# An antibody Fv against a Clostridium NUMOD4 protein

Let us begin with a phenylalanine, an aromatic ring on a strand in a neighbourhood rich in arginine and lysine. It belonged to our target, a NUMOD4 domain-containing protein from Clostridium, and the binder facing it was an antibody Fv. Nobody measured binding here: every structure and outcome came from computational prediction.

The target, possibly one domain of the full protein: MLLKIPGYNNYFLSDDGRVFNKDMKELKLRQFKNTSYVRLSKDGIRKTLSVNKLLFDIYNLQETHLPLGDDEIGVRYNYSHYFFTNKLRCYNVKTRRFLKPIIRNDYISYSLCINKRKTVVYPLNYLRSFFKEDNLCV

The starting Fv: VH: EVQLVESGGGLVQPGGSLRLSCAASGFDFEDYDMDWVRQAPGKGLEWVADVDPYDDSKIYNQRFKGRFTLSVDRSKNTLYLQMNSLRAEDTAVYYCARAIVALNFMDYWGQGTLVTVSS VL: DIQMTQSPSSLSASVGDRVTITCKASQDISSKLAWYQQKPGKAPKLLIYSASSLETGVPSRFSGSGSGTDFTLTISSLQPEDFATYYCQQLYKRPYTFGQGTKVEIK

Here is the predicted structure of the unmutated complex.
């Protein structure tokens, strides 16, 4: 599925985070950490946009019904299709499945695929900015 | 490893021209913005211009309007700064730097090349 | 253009001292600020990006804080290799202006 990027009549975003021009040529994305950026032209002026934010704004990737337990709370990982929970689980909204954790030396991580790149993410490190440590399950 | 090597500096008379080069290696040249930053002797840093080697888009500090021109040779992974109508105040060390797209900070810098504009 | 004003212009300190350098922007720049270290005859080296994010390989004694117009670089315990000139740079809008620099000298 391709949707027009608001304010950029010549550019289109797919639901998997690819960006195309009016001639259906796929544009190169630029990476920094877990964030992808695309450079567009508007009236001859260079514009740089976060693809993660565009996905969120255009496709409304907020999941309103996650299959969580009664005491389980989910937080979206950046502007991705993944949610981490306070029980250190990872839910993929697109596949509608929880990922299998990678457990090493008592640390839990997940291999996420965001914008065609695989990234290993440690949910505890991400979640500490959203929850007090007492509310995180081991 | 990331390497940026500037060259082409030297002594030039006022009104003259000089072309600086920056040879890049150790990274995909088209994944980053490339910048020129200068530093007059004993002075601070001044941003000159940037270019995106992927789409060739360029943005200049308007202070240098019409006198300085960026170009890129993607086949040689080389950034150029053409400087025309040089003035004594253009005397500086000229650095090339690699910048993160969207965030614009410069995570790697070359060693610089000295340009001296004097009679 | 956005002016960046650093304070102090220079300071003298001893190994082990806590050093604080401030940078003020002439307008709100959000958190779009970087800190660089420069030693004589060398290119600048990135320390901090986005006001508070430590660049890879930079010692944890360096930290950055602030947003809006007021920013601070802190060195918690000064080491012999930290005697250098420090620059802030705003990355909010072009031209990407630098502060005038702060020289940190041995006491």
């Amino acid at each position: 599925m391709l949707l027009k990027i608001p304010g950029y009549n010549n550019y289109f975003l797919s639901d998997d985070g690819r960006v195309f021009n009016k001639d259906m040529k796929e544009l190169k994305l630029r990476q920094f950490k877990n964030t992808s950026y695309v450079r567009l032209s508007k009236d001859g002026i260079r514009k740089t946009l976060s693809v993660n934010k565009l996905l969120f704004d255009i496709y409304n990737l907020q999941e309103t019904h996650l299959p969580l337990g009664d005491d389980e709370i989910g937080v979206r990982y950046n502007y991705s299709h993944y949610f981490f929970t306070n029980k250190l689980r990872c839910y993929n909204v697109k596949t509608r499945r929880f990922l299998k954790p990678i457990i090493r030396n008592d640390y839990i991580s997940y291999s996420l695929c965001i914008n065609k790149r695989k990234t290993v993410v440690y949910p505890l490190n991400y979640l500490r900015s959203f929850f007090k440590e007492d509310n995180l399950c081991v | 490893e990331v390497q940026l090597v500037e060259s082409g500096g030297g002594l030039v008379q006022p009104g003259g021209s000089l072309r600086l080069s920056c040879a890049a290696s150790g990274f995909d040249f088209e994944d980053y913005d490339m910048d020129w930053v200068r530093q007059a002797p004993g002075k601070g840093l001044e941003w000159v211009a940037d270019v995106d080697p992927y789409d060739d888009s360029k943005i200049y500090n308007q202070r240098f309007k019409g006198r300085f021109t960026l170009s890129v040779d993607r086949s040689k992974n080389t950034l150029y700064l053409q400087m025309n109508s040089l003035r004594a105040e253009d005397t500086a060390v000229y650095y090339c730097a690699r910048a993160i797209v969207a965030l614009n900070f410069m995570d790697y810098w070359g060693q610089g090349t000295l340009v001296t504009v004097s009679s | 253009d956005i002016q960046m004003t650093q304070s102090p212009s220079s300071l003298s300190a001893s190994v082990g001292d806590r050093v604080t350098i401030t940078c003020k922007a002439s307008q709100d720049i959000s958190s779009k600020l970087a800190w660089y270290q420069q030693k004589p005859g060398k290119a600048p080296k990135l320390l901090i990006y986005s006001a508070s994010s430590l660049e890879t390989g930079v010692p944890s004694r360096f930290s950055g804080s602030g947003s809006g117009t007021d920013f601070t670089l802190t060195i918690s315990s000064l080491q012999p290799e930290d005697f250098a000139t420090y620059y802030c740079q705003q990355l909010y809008k072009r031209p990407y202006t630098f502060g005038q620099g702060t020289k940190v000298e041995i006491k």

Numbering runs sequentially along each chain, with no antibody scheme. Binder residues carry VH or VL; all others are the target's.

In the starting model, Phe32 was surrounded by VH Ile100, VH Leu103, VH Phe105 and VL Tyr49. Nearby, VH aspartates formed salt bridges with Lys28, in a loop, and with Arg30, Arg39 and Arg46, on strands. Each variant was built on the best design so far, which we will call the template, and compared with it.

## 1. VH Asp52→Thr + VH Ile59→Val

With these CDR-H2 mutations, the variant likely ranked far below the template as a binder. VH Asp52 had bridged Arg30 and Arg39, while VH Ile59 had rested against Arg46. No reliable pose emerged for the variant. Losing a negative charge between arginines was a plausible cause, although the smaller valine may have contributed.

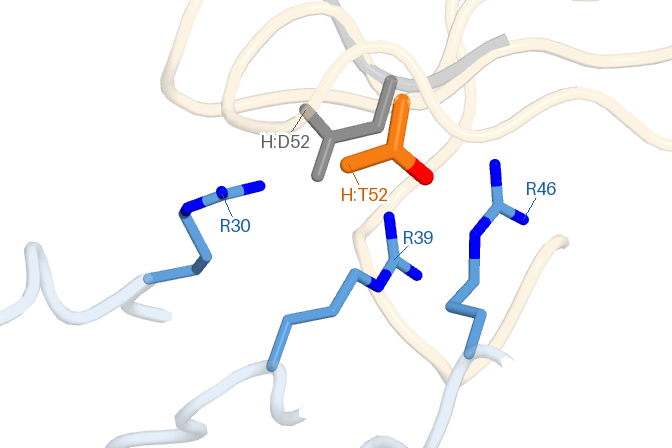
VH Asp52→Thr overlaid on the template's pose near Arg30, Arg39 and Arg46, with the old side chain gray, the new one orange and the target's residues blue. In every panel, a dashed line is a polar contact in that particular model; the text counts only contacts that most of the models share.

## 2. VH Asp33→Pro

In silico, this variant's affinity fell sharply relative to the template. In CDR-H1, VH Asp33 had formed a salt bridge with Arg39. Proline has no charge and constrains the backbone, and either property could explain why the complex could no longer be modelled with confidence.

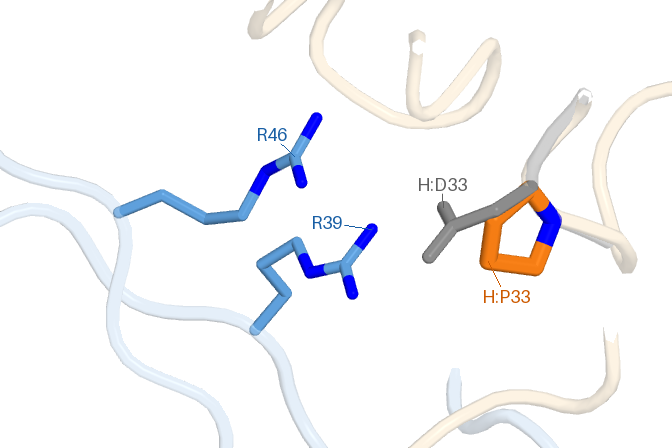
VH Asp33→Pro overlaid on the template's pose near Arg39 and Arg46.

## 3. VH Tyr54→Leu + VH Ile59→Arg

Once these mutations were present, the binder's hold was predicted to loosen greatly. VH Tyr54 had lain against Lys28 and Arg30, and VH Ile59 against Arg46; the variant's placement was uncertain. A new arginine beside Arg46 might well have been repelled, but the pair alone could not assign the blame.

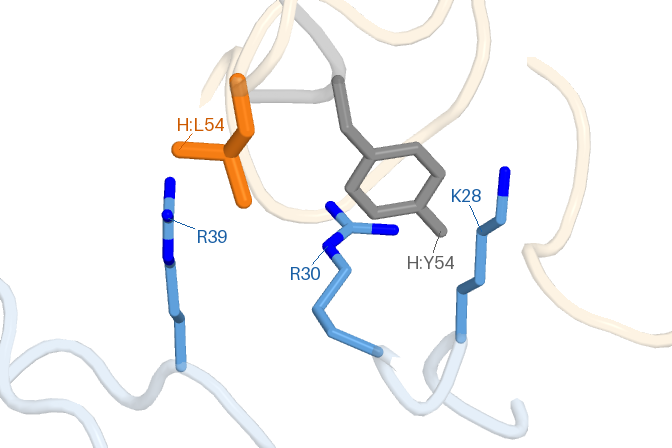
VH Tyr54→Leu with Lys28, Arg30 and Arg39.

## 4. VH Ile100→Leu + VL Tyr49→Trp

With this pair, the Fv likely ranked far below the template. Both original residues, one in CDR-H3 and one in the VL framework, had touched Phe32, and the variant found no convincing pose. Notice that both replacements were hydrophobic, which suggested that shape also mattered around this ring.

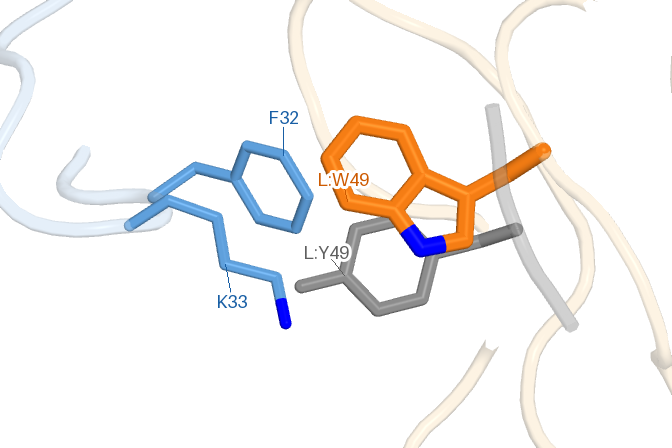
VL Tyr49→Trp with Phe32 and Lys33.

## 5. VH Asp33→Glu

In silico, affinity declined steeply. Glutamate kept the charge that had paired with Arg39 and added just one methylene group, yet no dependable complex emerged. The salt bridge apparently needed the shorter reach of aspartate.

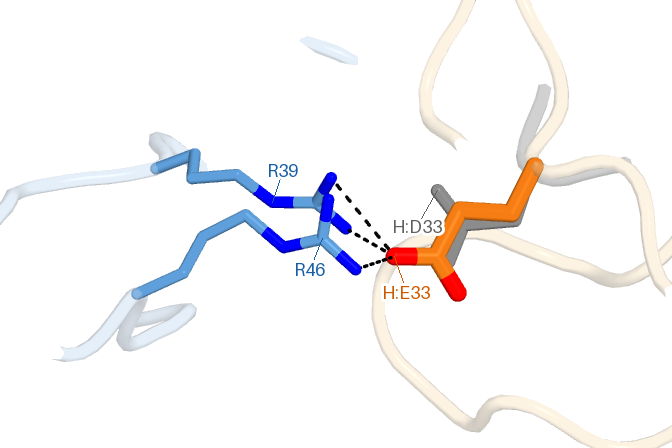
VH Asp33→Glu with Arg39 and Arg46.

## 6. VH Glu30→Gln + VH Asp50→Gly

Given these mutations, the hold was expected to weaken severely. VH Glu30 in CDR-H1 had only grazed Lys28 and Arg30, whereas VH Asp50 in CDR-H2 had formed a salt bridge with Arg46. The variant could not be placed reliably. Less negative charge facing a basic site may have hurt, as may glycine's flexibility.

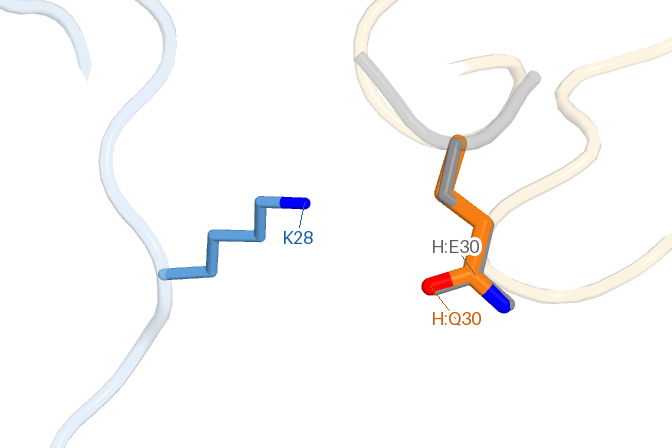
VH Glu30→Gln with Lys28.

## 7. VH Ile100→Arg + VL Tyr49→Val

With these substitutions, the binder likely fell far behind the template. Of the residues that had flanked Phe32, one became charged and the other lost its ring. No trustworthy pose remained, consistent with a disrupted hydrophobic pocket.

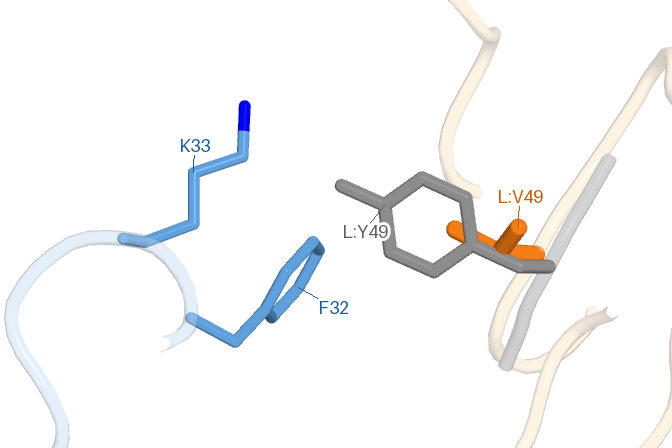
VL Tyr49→Val overlaid on the template's pose near Phe32 and Lys33.

## 8. VH Ser57→Tyr + VH Ile59→Trp

In silico, this variant's affinity improved over the template. VH Ser57 had hydrogen-bonded to Arg46; the tyrosine lay against that arginine instead, an arrangement that suits an aromatic ring. VH Trp59 made no consistent contact, although the isoleucine had touched Arg46.

Now look at the neighbours. Arg46 lost its salt bridge to VH Asp50 and paired with VH Asp52 and VH Asp55, while VH Val101 reached Arg39. The gain may have come from this wider rearrangement. Both mutations were carried forward.

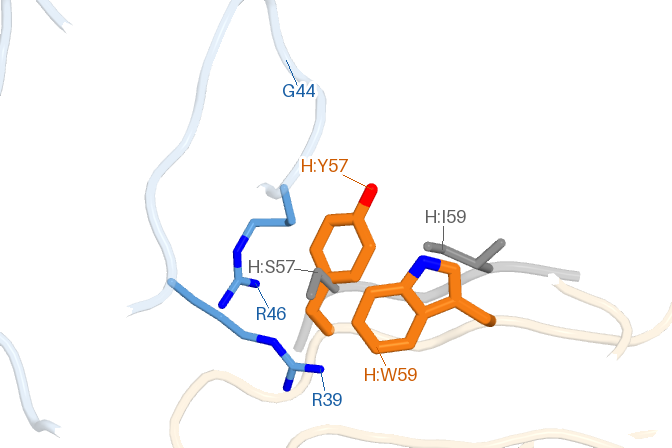
VH Ser57→Tyr + VH Ile59→Trp with Arg39, Gly44 and Arg46.

## 9. VH Asp31→Ser + VH Tyr54→Leu

Once this pair was present, the hold was predicted to tighten. In CDR-H1, VH Ser31 gave up the aspartate's salt bridge with Lys28 and merely brushed Lys28 and Arg30. VH Leu54 lay against those same residues, as the tyrosine had, and their long aliphatic stems can suit a leucine.

The contacts did not explain the gain. Recall, though, that this leucine appeared in variant 3, on an earlier template, which now pointed suspicion at its arginine partner. Both mutations joined the template.

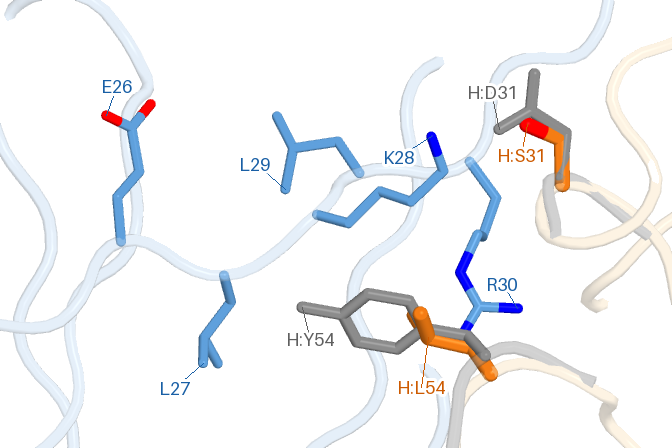
VH Asp31→Ser + VH Tyr54→Leu with Glu26, Leu27, Lys28, Leu29 and Arg30.

## 10. VH Ser31→Gln + VH Asp33→Tyr

With these mutations, the binder likely ranked far below the template. VH Gln31 reached further than the serine, touching Arg30 and hydrogen-bonding to the target's backbone at Leu29 and Gln31. VH Tyr33 hydrogen-bonded to Thr48, but the aspartate's salt bridge with Arg39 was gone.

Elsewhere, VH Glu30 engaged Lys28 and Arg30, and VH Asp55 paired with Arg39. Those new contacts did not compensate. Given variants 2 and 5, losing VH Asp33 was the likelier cause.

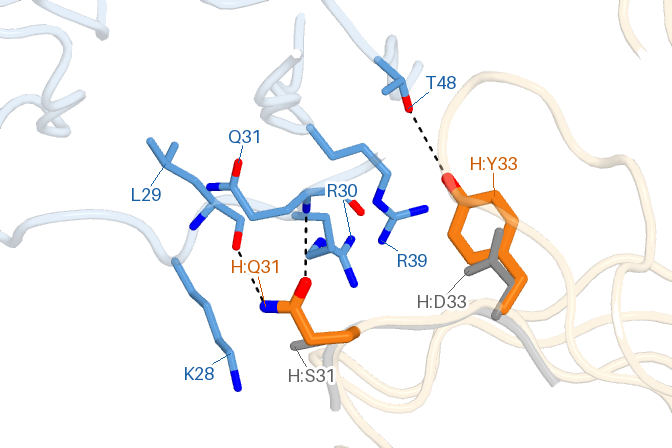
VH Ser31→Gln + VH Asp33→Tyr with the target's Lys28, Leu29, Arg30, Gln31, Arg39 and Thr48.

## 11. VH Phe105→Leu + VL Arg94→Tyr

In silico, affinity dropped far below the template's. VH Phe105 in CDR-H3 had contacted Phe32, and VL Arg94 in CDR-L3 had sat near the like-charged Arg39. Removing that repulsion might sound helpful, but the variant had no reliable pose. The lost aromatic contact, a poorly fitting tyrosine, or both could have been responsible.

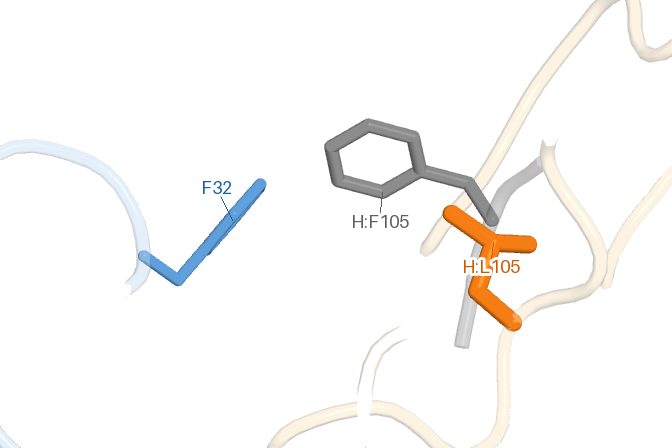
VH Phe105→Leu with Phe32.

## 12. VL Tyr96→Phe

With this mutation in place, the hold was expected to tighten. Neither tyrosine nor phenylalanine at this CDR-L3 position made lasting contact with the target, so the contacts offered no explanation. Removing the hydroxyl may have subtly altered packing within the Fv. The mutation was carried forward.

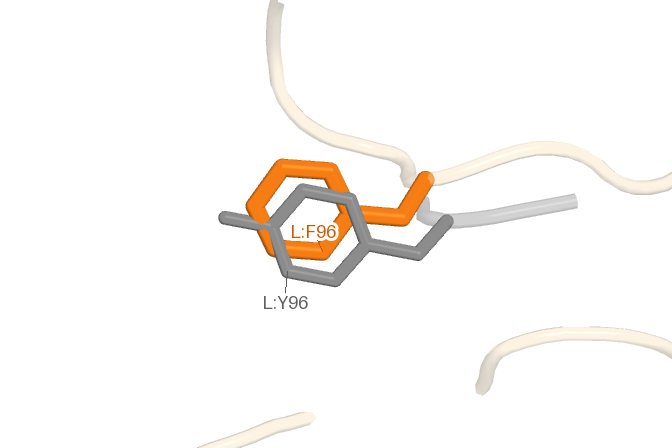
VL Tyr96→Phe, with no target residue close enough to be drawn.

## 13. VH Ile100→Leu

With this mutation alone, the binder likely ranked far below the template. Leucine still touched Phe32, just as isoleucine had, so the contacts hid the cause. The two are isomers, and isoleucine's branch near the backbone may have fitted the ring or supported CDR-H3 better. This mutation might also have accounted for variant 4.

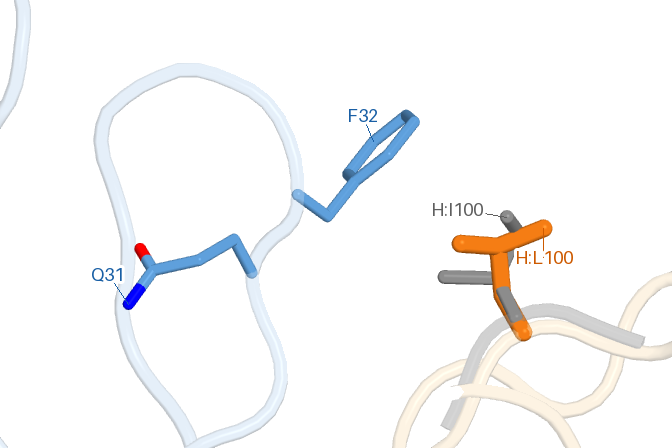
VH Ile100→Leu with the target's Gln31 and Phe32.

## 14. VH Leu54→Glu + VH Asp55→Gln

In silico, this variant's affinity declined. VH Glu54 stayed against Lys28 and formed a salt bridge with Arg30, where leucine had made nonpolar contact. VH Gln55 replaced the aspartate's salt bridge to Arg46 with a hydrogen bond, and also touched Arg39 and bonded to its backbone. In effect, a negative charge moved one position along CDR-H2, apparently to a less useful place.

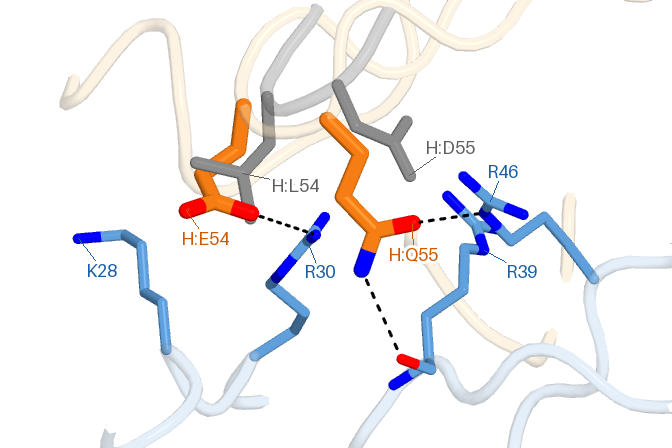
VH Leu54→Glu + VH Asp55→Gln with Lys28, Arg30, Arg39 and Arg46.

## 15. VH Tyr57→Lys + VH Ile100→Lys

Given these lysines, the hold was predicted to loosen drastically. In the template, VH Tyr57 had lain against Arg46 and hydrogen-bonded to the backbone of Gly44, while VH Ile100 had touched Phe32. No credible pose emerged. Positive charge probably suited neither neighbourhood, and the isoleucine's loss might have sufficed by itself.

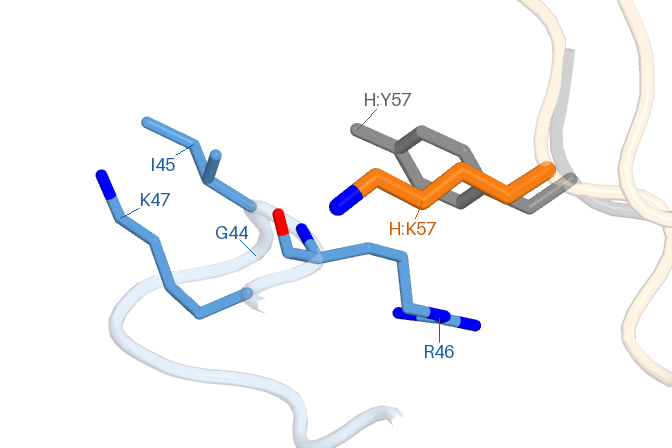
VH Tyr57→Lys overlaid on the template's pose near Gly44, Ile45, Arg46 and Lys47.

## 16. VH Val101→Asp + VL Tyr49→Trp

With this pair, the Fv likely ranked far below the template. VH Val101 in CDR-H3 had rested against Arg30, and VL Tyr49 against Phe32. Although aspartate could in principle pair with the arginine, the variant's pose was unresolved. Burying a charge may have been costly, or the tryptophan too bulky.

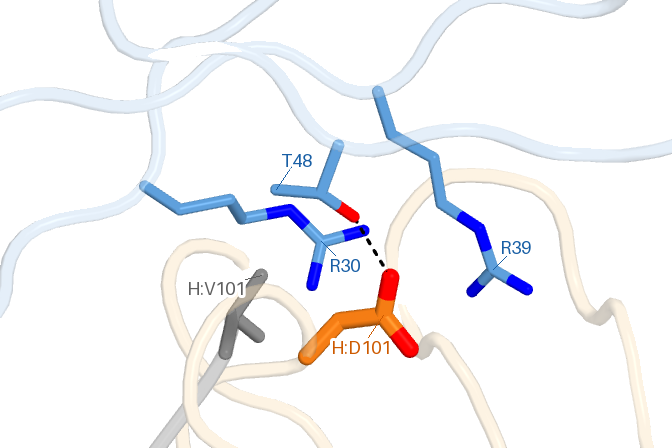
VH Val101→Asp with Arg30, Arg39 and Thr48.

## 17. VH Asp55→Tyr + VH Phe105→Leu

In silico, affinity declined relative to the template. VH Tyr55 gave up the salt bridge with Arg46 and only skimmed Leu27, Lys28, Arg30 and Arg39. VH Leu105 did not maintain the phenylalanine's contact with Phe32.

Nearby, VH Tyr57 lost its bond to Gly44 and met Arg39, while VH Val101 replaced VH Ala102 against Thr48. Either mutation could have caused the decline, since each removed a contact.

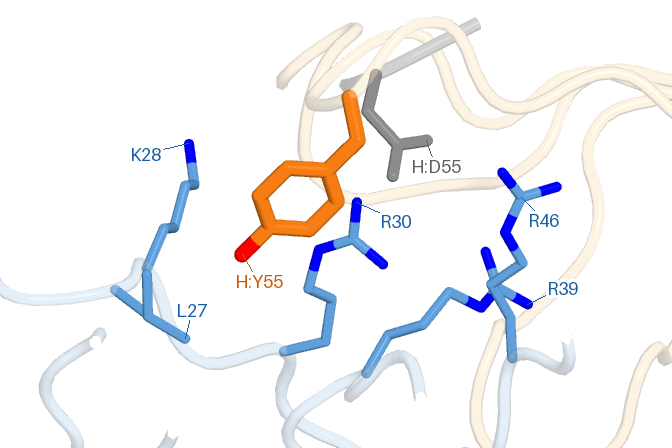
VH Asp55→Tyr with Leu27, Lys28, Arg30, Arg39 and Arg46.

## What this target asked of a binder

The best design was variant 12, carrying VH Asp31→Ser + VH Tyr54→Leu + VH Ser57→Tyr + VH Ile59→Trp + VL Tyr96→Phe. It was predicted to bind far better than the starting Fv, with moderate confidence in the modelled interface.

Its sequence: VH: EVQLVESGGGLVQPGGSLRLSCAASGFDFESYDMDWVRQAPGKGLEWVADVDPLDDYKWYNQRFKGRFTLSVDRSKNTLYLQMNSLRAEDTAVYYCARAIVALNFMDYWGQGTLVTVSS VL: DIQMTQSPSSLSASVGDRVTITCKASQDISSKLAWYQQKPGKAPKLLIYSASSLETGVPSRFSGSGSGTDFTLTISSLQPEDFATYYCQQLYKRPFTFGQGTKVEIK

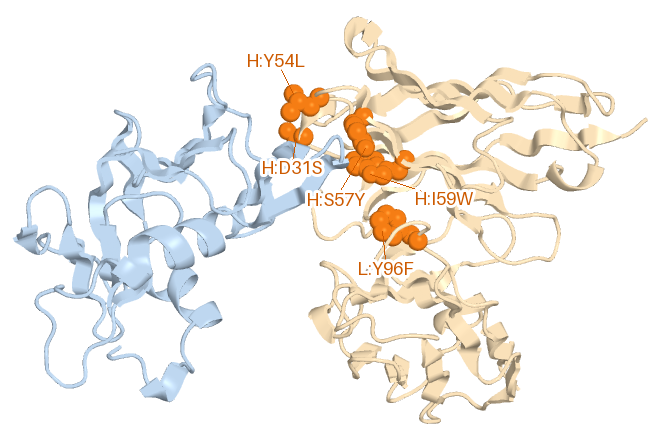
The whole final complex, with the target pale blue, the binder pale orange and the side chains that differ from the start as orange spheres.

So what should we take away? For the basic patch, the predictions favored well-placed aspartates: VH Asp33 at Arg39, VH Asp52 at Arg30 and Arg39, and VH Asp55 at Arg46. The evidence was clearest for VH Asp33, where even glutamate fared badly. Lys28 kept an acidic partner in the untested VH Asp28, while the bridge from VH Asp31 was dispensable.

The basic side chains also accepted nonpolar and aromatic partners. In the final model, VH Leu54 lay against Lys28 and Arg30, VH Val101 against Arg30, and VH Tyr57 against Arg46. VH Trp59 now touched Arg39 and Arg46.

Around Phe32, the predictions favored keeping the hydrophobic cluster of VH Ile100, VH Leu103, VH Phe105 and VL Tyr49, with the isoleucine best supported. They weighed against reshaping that cluster, replacing the arginine-facing aspartates, or adding positive charge, although much of that evidence came from paired mutations.